# Designing a minibinder against ribosome hibernation promoting factor

An arginine on a loop between two strands, followed directly by a tyrosine and a histidine, marked this site on the ribosome hibernation promoting factor of an unclassified Candidatus Omnitrophota bacterium. It offered a binder both a positive charge and a long side chain to pack against.

Target sequence: MQNVRKEVELNLTITGRHFDVTSALKNYVEEKLGKLQRYASDIISIHVILEMEKHTAVAEINLAMKRYHINVKERSEDMYAAIDKAFDVVKNQLLRHEQKIKSHRVKKEEEIGG

Starting minibinder, 63 residues: SIEEDEELIEKYSGYTLEEVAENVGELADLIENGDGDLRDDYIQQFTFFSALYTAMLRREARQ

This is the structural model for those sequences.
Amino acid sequence: MQNVRKEVELNLTITGRHFDVTSALKNYVEEKLGKLQRYASDIISIHVILEMEKHTAVAEINLAMKRYHINVKERSEDMYAAIDKAFDVVKNQLLRHEQKIKSHRVKKEEEIGG
Amino acid sequence: SIEEDEELIEKYSGYTLEEVAENVGELADLIENGDGDLRDDYIQQFTFFSALYTAMLRREARQ
């Protein structure tokens, strides 16, 4: 029997610009994405763009959520490091977004409770 | 440009035209009536979804 999960189907696209995305890189991105889902339950789609600019690896993440989008572009000498940086920035933005939502709810409760 | 529109739409291909239109309207309302502490965030998102909406409409008009 297949596991039944209460998850929205995730639309992931990985694009290489003048760069061949290896199976290893694809798997790495998919693994990082799996860990990212702990921080956001309403991701509609993610588009990851990998590119080499001269000697610099570039990883761009375009994340679609309801009423919220994230665009991150990070650079490193190594593509795996660029991917790590990009996903870390996305994670931090998701955490800050959730904190702003929680802070708004708490502020409203304080006003009512007096 | 047409190329910029297509790139933007592709990067965010999970959105439908209807969803983007709804987001624009909801964000416009939040800018006026929402939490003032979040207003800059609402404006940033409104600007993005408005640009995406316009790009999608321009693509539709070219067909």
């Amino acid at each position: 029997m297949q596991n039944v999960r209460k998850e929205v189907e995730l639309n992931l696209t990985i694009t290489g610009r003048h760069f061949d995305v290896t199976s290893a890189l694809k798997n790495y991105v998919e693994e990082k994405l799996g860990k990212l889902q702990r921080y956001a339950s309403d991701i509609i789609s993610i588009h990851v763009i990998l590119e080499m600019e001269k000697h610099t690896a570039v990883a761009e993440i375009n994340l679609a959520m309801k009423r919220y989008h994230i665009n991150v572009k990070e650079r490193s000498e190594d593509m795996y490091a660029a991917i790590d940086k990009a996903f870390d920035v996305v994670k931090n933005q998701l955490l800050r977004h959730e904190q702003k939502i929680k802070s708004h709810r708490v502020k409203k409760e304080e006003e009512i409770g007096g | 440009s047409i190329e910029e529109d297509e790139e933007l739409i592709e990067k965010y291909s999970g959105y439908t035209l209807e969803e983007v239109a709804e987001n624009v309207g909801e964000l416009a309302d939040l800018i006026e009536n929402g939490d003032g502490d979040l207003r800059d965030d609402y404006i940033q998102q409104f600007t993005f979804f408005s640009a995406l909406y316009t790009a999608m409409l321009r693509r539709e008009a070219r067909q």

All structures and binding changes described here were predicted by computation, and none was observed experimentally.

The binder's first helix and the following loop lay against the target's strands, its second helix met target Arg67, and its third met target Tyr68 and His69. Each mutant was built from and compared with the reference, the best design up to that point.

## The Arg67 loop and the margins of the site

There was reason to expect that G14W+E26Q would weaken binding. Binder Gly14 had lain in a loop, just grazing target Asn11, Ile44 and Ser45, while Glu26 on the second helix had formed a salt bridge with target Arg67. The mutant could not be placed reliably on the target. Either the bulky indole or the lost charge could have been responsible.

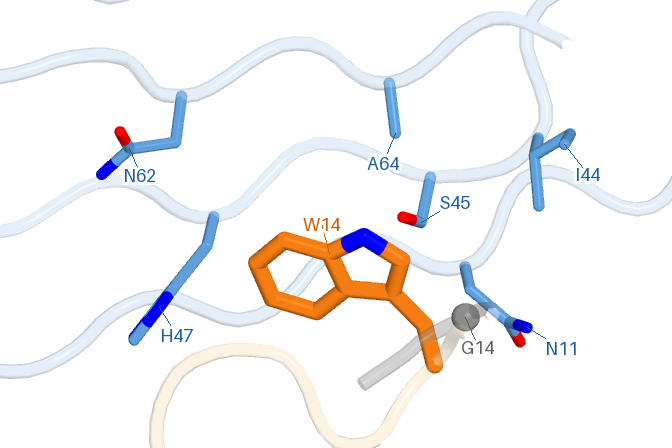
G14W near target Asn11, Ile44 and Ser45, with the old side chain gray, the new one orange and target residues blue. Only one of the repeated predictions is pictured each time, with dashes for its possible hydrogen bonds; the text goes by what most predictions agree on, which may be fewer bonds.

For E10A+F49L, predicted affinity was far lower, and the binding mode became uncertain. Binder Glu10, on the first helix, had made a backbone hydrogen bond with target His47, and Phe49, on the third, had rested against target Arg67 and Tyr68. Alanine retains the backbone, so suspicion fell on the lost ring, although the pair was not separated.

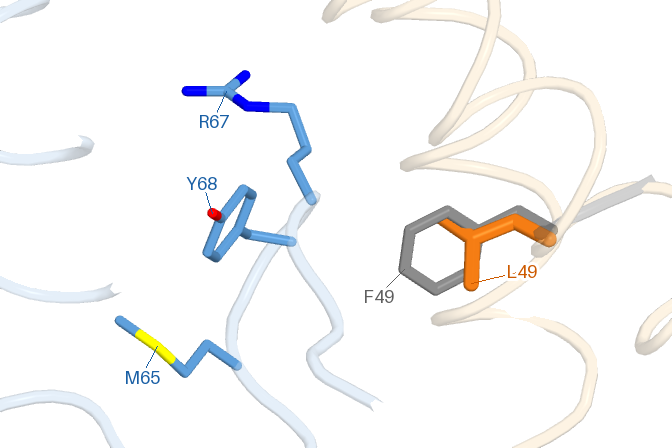
F49L laid onto the reference pose, beside target Met65, Arg67 and Tyr68.

L27Y was evaluated next, and its predicted effect on binding was strongly favorable. Leu27, on the binder's second helix, had scarcely reached target Arg67, whereas the longer, hydroxyl-bearing tyrosine hydrogen-bonded to that residue's backbone. Binder Glu22 also gained a salt bridge and Asn23 a hydrogen bond to the arginine, and Asp41 bonded to target Tyr68. This network apparently outweighed losses that included the salt bridge from binder Asp41 to target Lys100. The mutant became the reference.

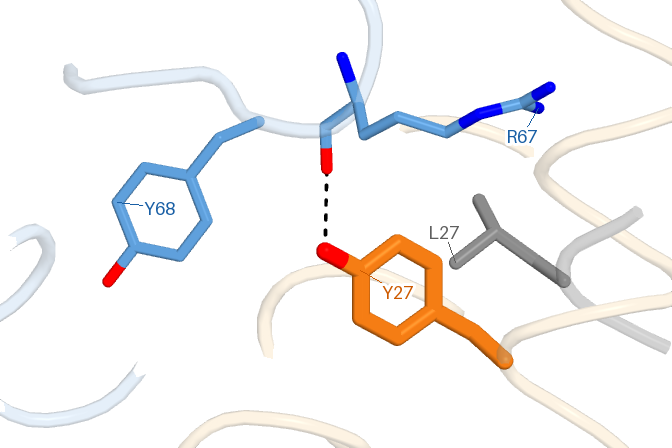
L27Y beside target Arg67 and Tyr68.

The I2E+Q44N mutant was predicted to form a tighter complex than the reference. Binder position 2 made no lasting target contact with either side chain, and position 44, on the third helix, only brushed target His69 before and after. The contacts did not explain the gain. Both mutations were carried forward.

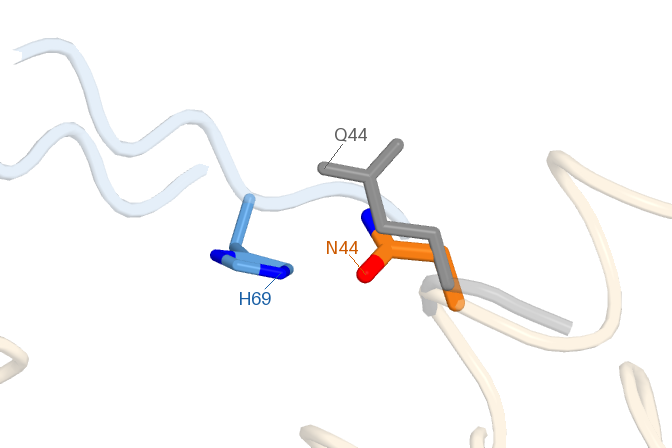
Q44N near target His69.

Given E22V+L30Q, the binder was expected to roughly equal the reference. On its second helix, Glu22 was by now only grazing target Arg67, and Leu30 likewise target His104. Neither replacement held a steady contact, while binder Asp35 gained packing with target His104 and Asp37 a salt bridge with target Lys107. Little seemed to be at stake at this edge, and the reference was retained.

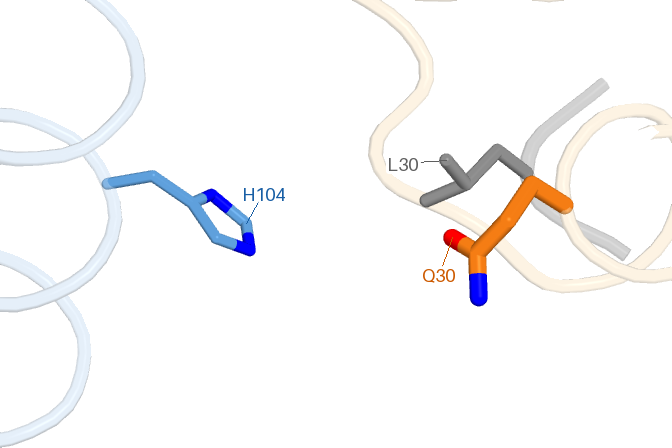
L30Q near target His104.

In mutant E10V+E26D, predicted binding was diminished. Binder Asp26 made a salt bridge with target Arg67, which Glu26 had hardly touched in this reference. However, Val10 lost the backbone hydrogen bond to target His47, and binder Asp35 lost its pairing with target Lys107. Valine is a poor helix former and may have disturbed the first helix. The new salt bridge did not ensure a net gain.

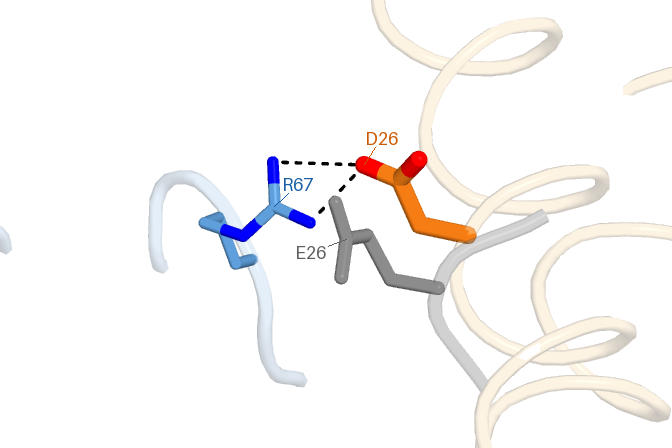
E26D beside target Arg67.

## The strand face and His69

There was reason to expect stronger binding from Y12F+E26I. In the binder's loop, Phe12 gave up the tyrosine's hydrogen bond to target Asn62 but still lay against Asn62, Leu63, Ala64 and His69. Binder Ile26 packed against target Arg67, where glutamate had made little contact, and Gln45 gained a hydrogen bond to target His69. Nonpolar packing plausibly suited both sites, though neither mutation could be credited alone. This mutant became the reference.

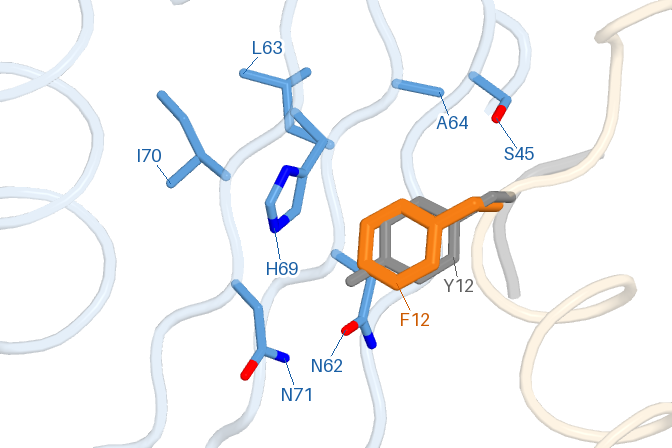
Y12F among target Asn62, Leu63, Ala64 and His69.

For Q45A, modelled affinity was far lower, and no dependable pose emerged. From the binder's third helix, Gln45 had leaned on target Tyr68 and hydrogen-bonded to both the backbone and the side chain of His69. A methyl group has neither the reach nor the polar atoms to do this. As a single mutation, it pointed directly to glutamine as an anchor.

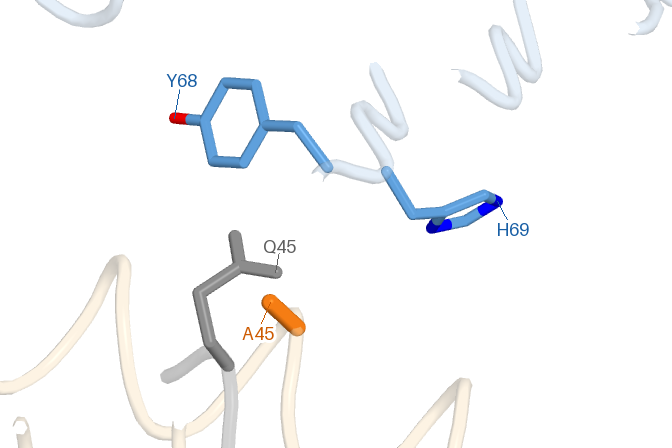
Q45A beside target Tyr68 and His69.

Y27K+F49G was assessed as strongly unfavorable for predicted binding, and its placement was uncertain. The binder lost both Tyr27, which had packed against target Arg67 and bonded to its backbone, and Phe49, which had covered Arg67 and Tyr68. Lysine could repel the arginine, while glycine could leave a gap and loosen the third helix.

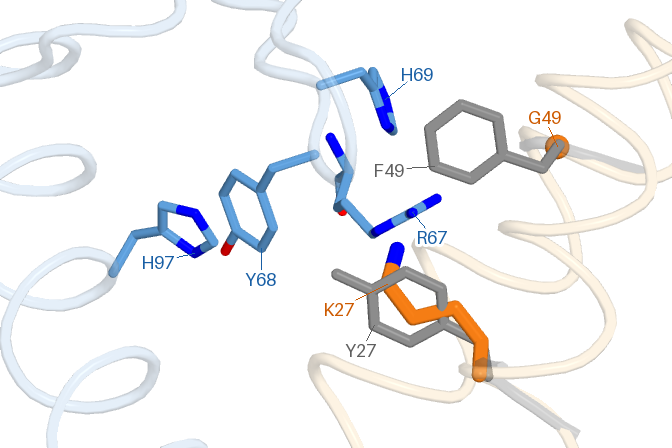
Y27K and F49G laid onto the reference pose, near target Arg67, Tyr68 and His69.

The complex with K11Y+F12Y was predicted to be less tight. On the binder's first helix, Lys11 had lain across target Ile49 and Asn62 and paired with Glu60. Tyr11 kept that packing, added target His47 and hydrogen-bonded to target Arg17, but could not form the salt bridge. Binder Tyr12 restored the bond to target Asn62. The added hydrogen bonds perhaps failed to repay the lost ion pair or the cost of shedding water from their hydroxyls.

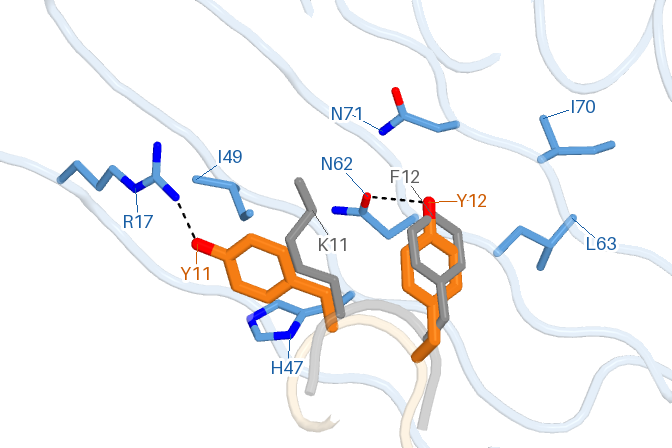
K11Y and F12Y against target Arg17, His47, Ile49 and Asn62.

Given E7Y+K11M, the binder was expected to fall far short of the reference. Its first helix lost the salt bridges from Glu7 to target Arg17 and from Lys11 to target Glu60. Tyr7 settled on target Ile49, and Met11 on His47, Ile49 and Asn62, but the backbone hydrogen bonds from binder Glu10 and Ser13 to target His47 and Ser45 disappeared. The charges may have held the helix in register.

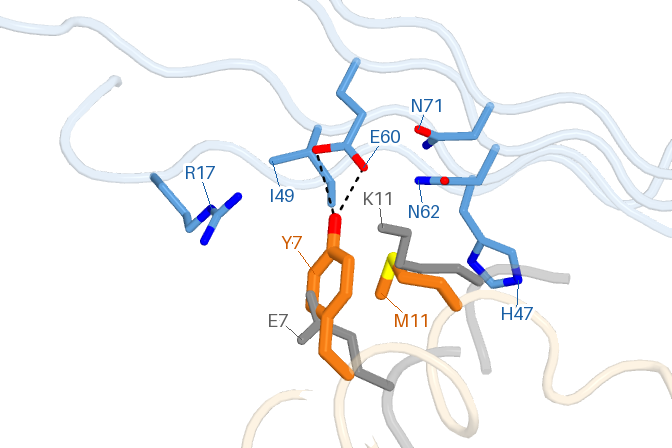
E7Y and K11M near target Arg17, His47, Ile49 and Glu60.

## The surface from Met65 to Tyr68

In mutant Y15E+E22V, predicted binding was greatly diminished. Tyr15, in the binder's loop, had nestled against target Ile44, Ala64 and Met65 and hydrogen-bonded to the backbone of Met65 and Tyr68. Glu15 touched only target Ile44 and Lys66, and a carboxylate is poorly suited to such nonpolar neighbors. Binder Val22 also forfeited the salt bridge that Glu22 made with target Arg67 in this reference. E22V had been tolerated earlier, when that bridge was absent, which tentatively implicated Y15E.

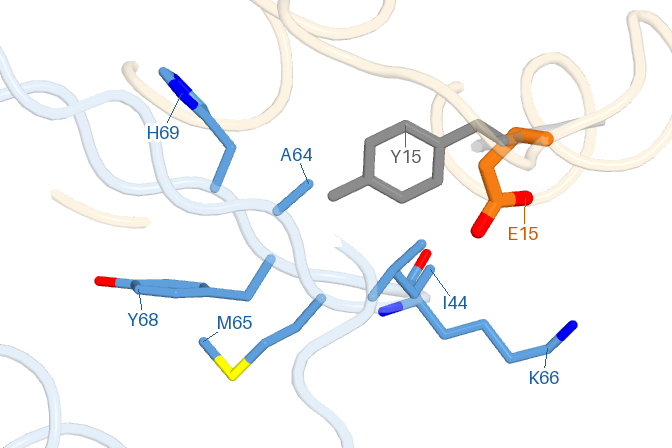
Y15E near target Ile44, Ala64, Met65, Lys66 and Tyr68.

There was reason to expect much weaker binding from Y15V+F49Q. Binder Val15 only skimmed target Ile44 and Lys66, and Gln49 scarcely met target Arg67 and Tyr68. The binder shifted, gaining contacts with target His104 but losing the salt bridge to target Arg17. The two rings together probably helped fix its orientation.

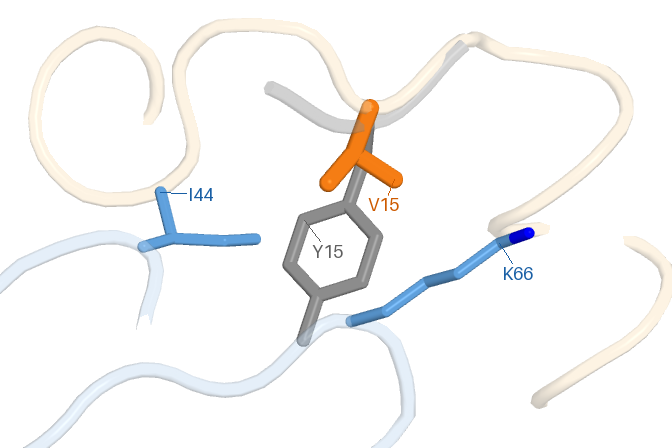
Y15V near target Ile44 and Lys66, with the old binder laid onto the new pose.

For E7D+F49Y, predicted affinity was similar to that of the reference, which was kept. Binder Asp7 preserved the salt bridge with target Arg17. Tyr49 retained the packing on target Arg67 and Tyr68 and added a hydrogen bond to the latter's backbone, without net benefit. Conserving the charge and the ring apparently sufficed.

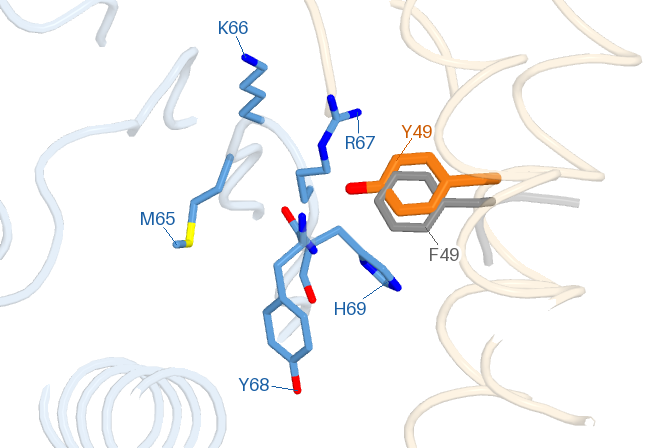
F49Y beside target Met65, Arg67 and Tyr68.

## Around Asn62, Arg67 and His69

When F12W was evaluated, the predicted effect on binding was unfavorable. The indole kept the phenylalanine's contacts and extended to target Asn71. However, binder Glu10 and Ser13 lost their backbone hydrogen bonds to the target, and Lys11 came close to the like-charged target Arg17. The larger ring seemed to displace the neighboring chain.

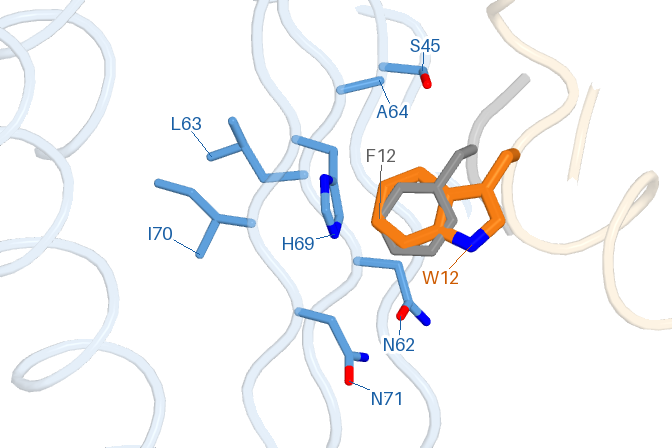
F12W among target Asn62, Leu63, Ala64, His69 and Asn71.

The Y27D+L38D complex was predicted to be far less tight. Binder Asp27 formed a salt bridge with target Arg67 in place of the tyrosine's packing and backbone hydrogen bond. In the loop before the third helix, Asp38 largely lost the contact that Leu38 had made with target Lys100. The first helix also lost contacts with target Arg17, His47 and Ile49. Opposite charge appeared to be a poor substitute for fitted packing.

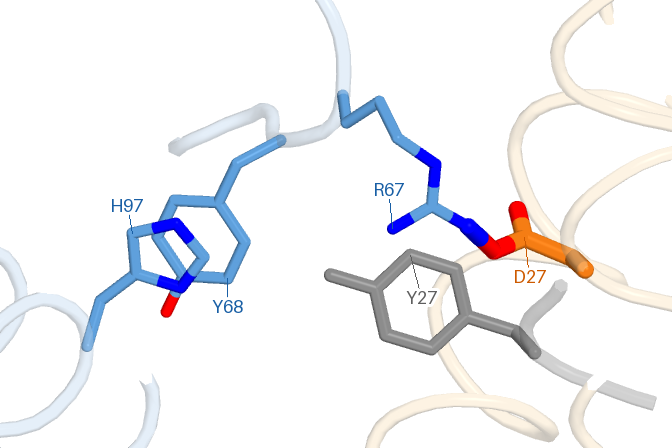
Y27D near target Arg67 and Tyr68.

Given K11L+F48L, the binder was expected to fall well below the reference. Leu11 packed on target His47, Ile49 and Asn62 but had no charge for Glu60. On the third helix, Leu48 still touched target His69, as Phe48 had, yet binder Gln45 lost a hydrogen bond to that histidine. Either mutation could have contributed, although every mutant lacking Lys11 had fared worse.

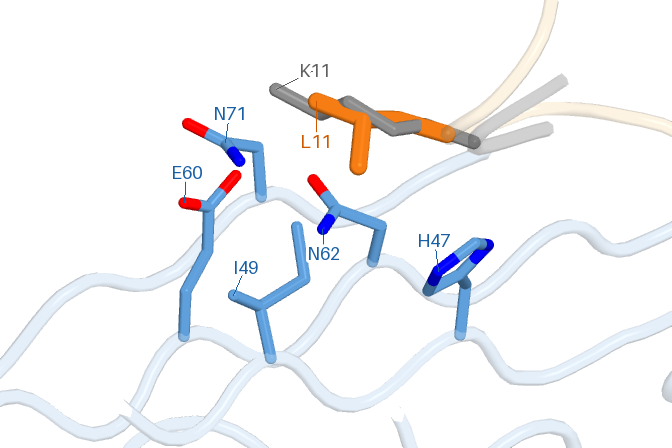
K11L near target His47, Ile49, Glu60 and Asn62.

## What the target wanted

The best design carried I2E+Y12F+E26I+L27Y+Q44N. It had a confidently modelled interface and was predicted to bind far better than the starting binder.

Final sequence: SEEEDEELIEKFSGYTLEEVAENVGIYADLIENGDGDLRDDYINQFTFFSALYTAMLRREARQ

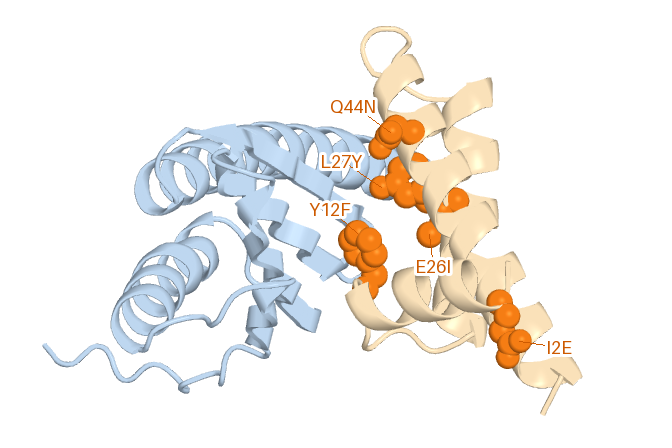
The final complex, with the target pale blue, the binder pale orange and the side chains that differ from the start as orange spheres.

The predictions favored a binder that surrounded target Arg67, Tyr68 and His69 with packing and well-placed hydrogen bonds. The clearest evidence supported binder Tyr27, bonded to the arginine's backbone, and Gln45, bonded to the histidine. Against the target's strands, binder position 12 suited phenylalanine better than tryptophan.

Paired mutations gave less direct support for tyrosine at binder position 15, phenylalanine or tyrosine at 49, and retaining Ile26, Leu38 and Phe48. On the first helix, they favored an acid at position 7 facing target Arg17 and lysine at 11 facing target Glu60.

The predictions argued against replacing the interface rings with small or charged side chains, trading the first helix's salt bridges for nonpolar contact, and adding bulk that disturbed the backbone hydrogen bonds to target Ser45 and His47.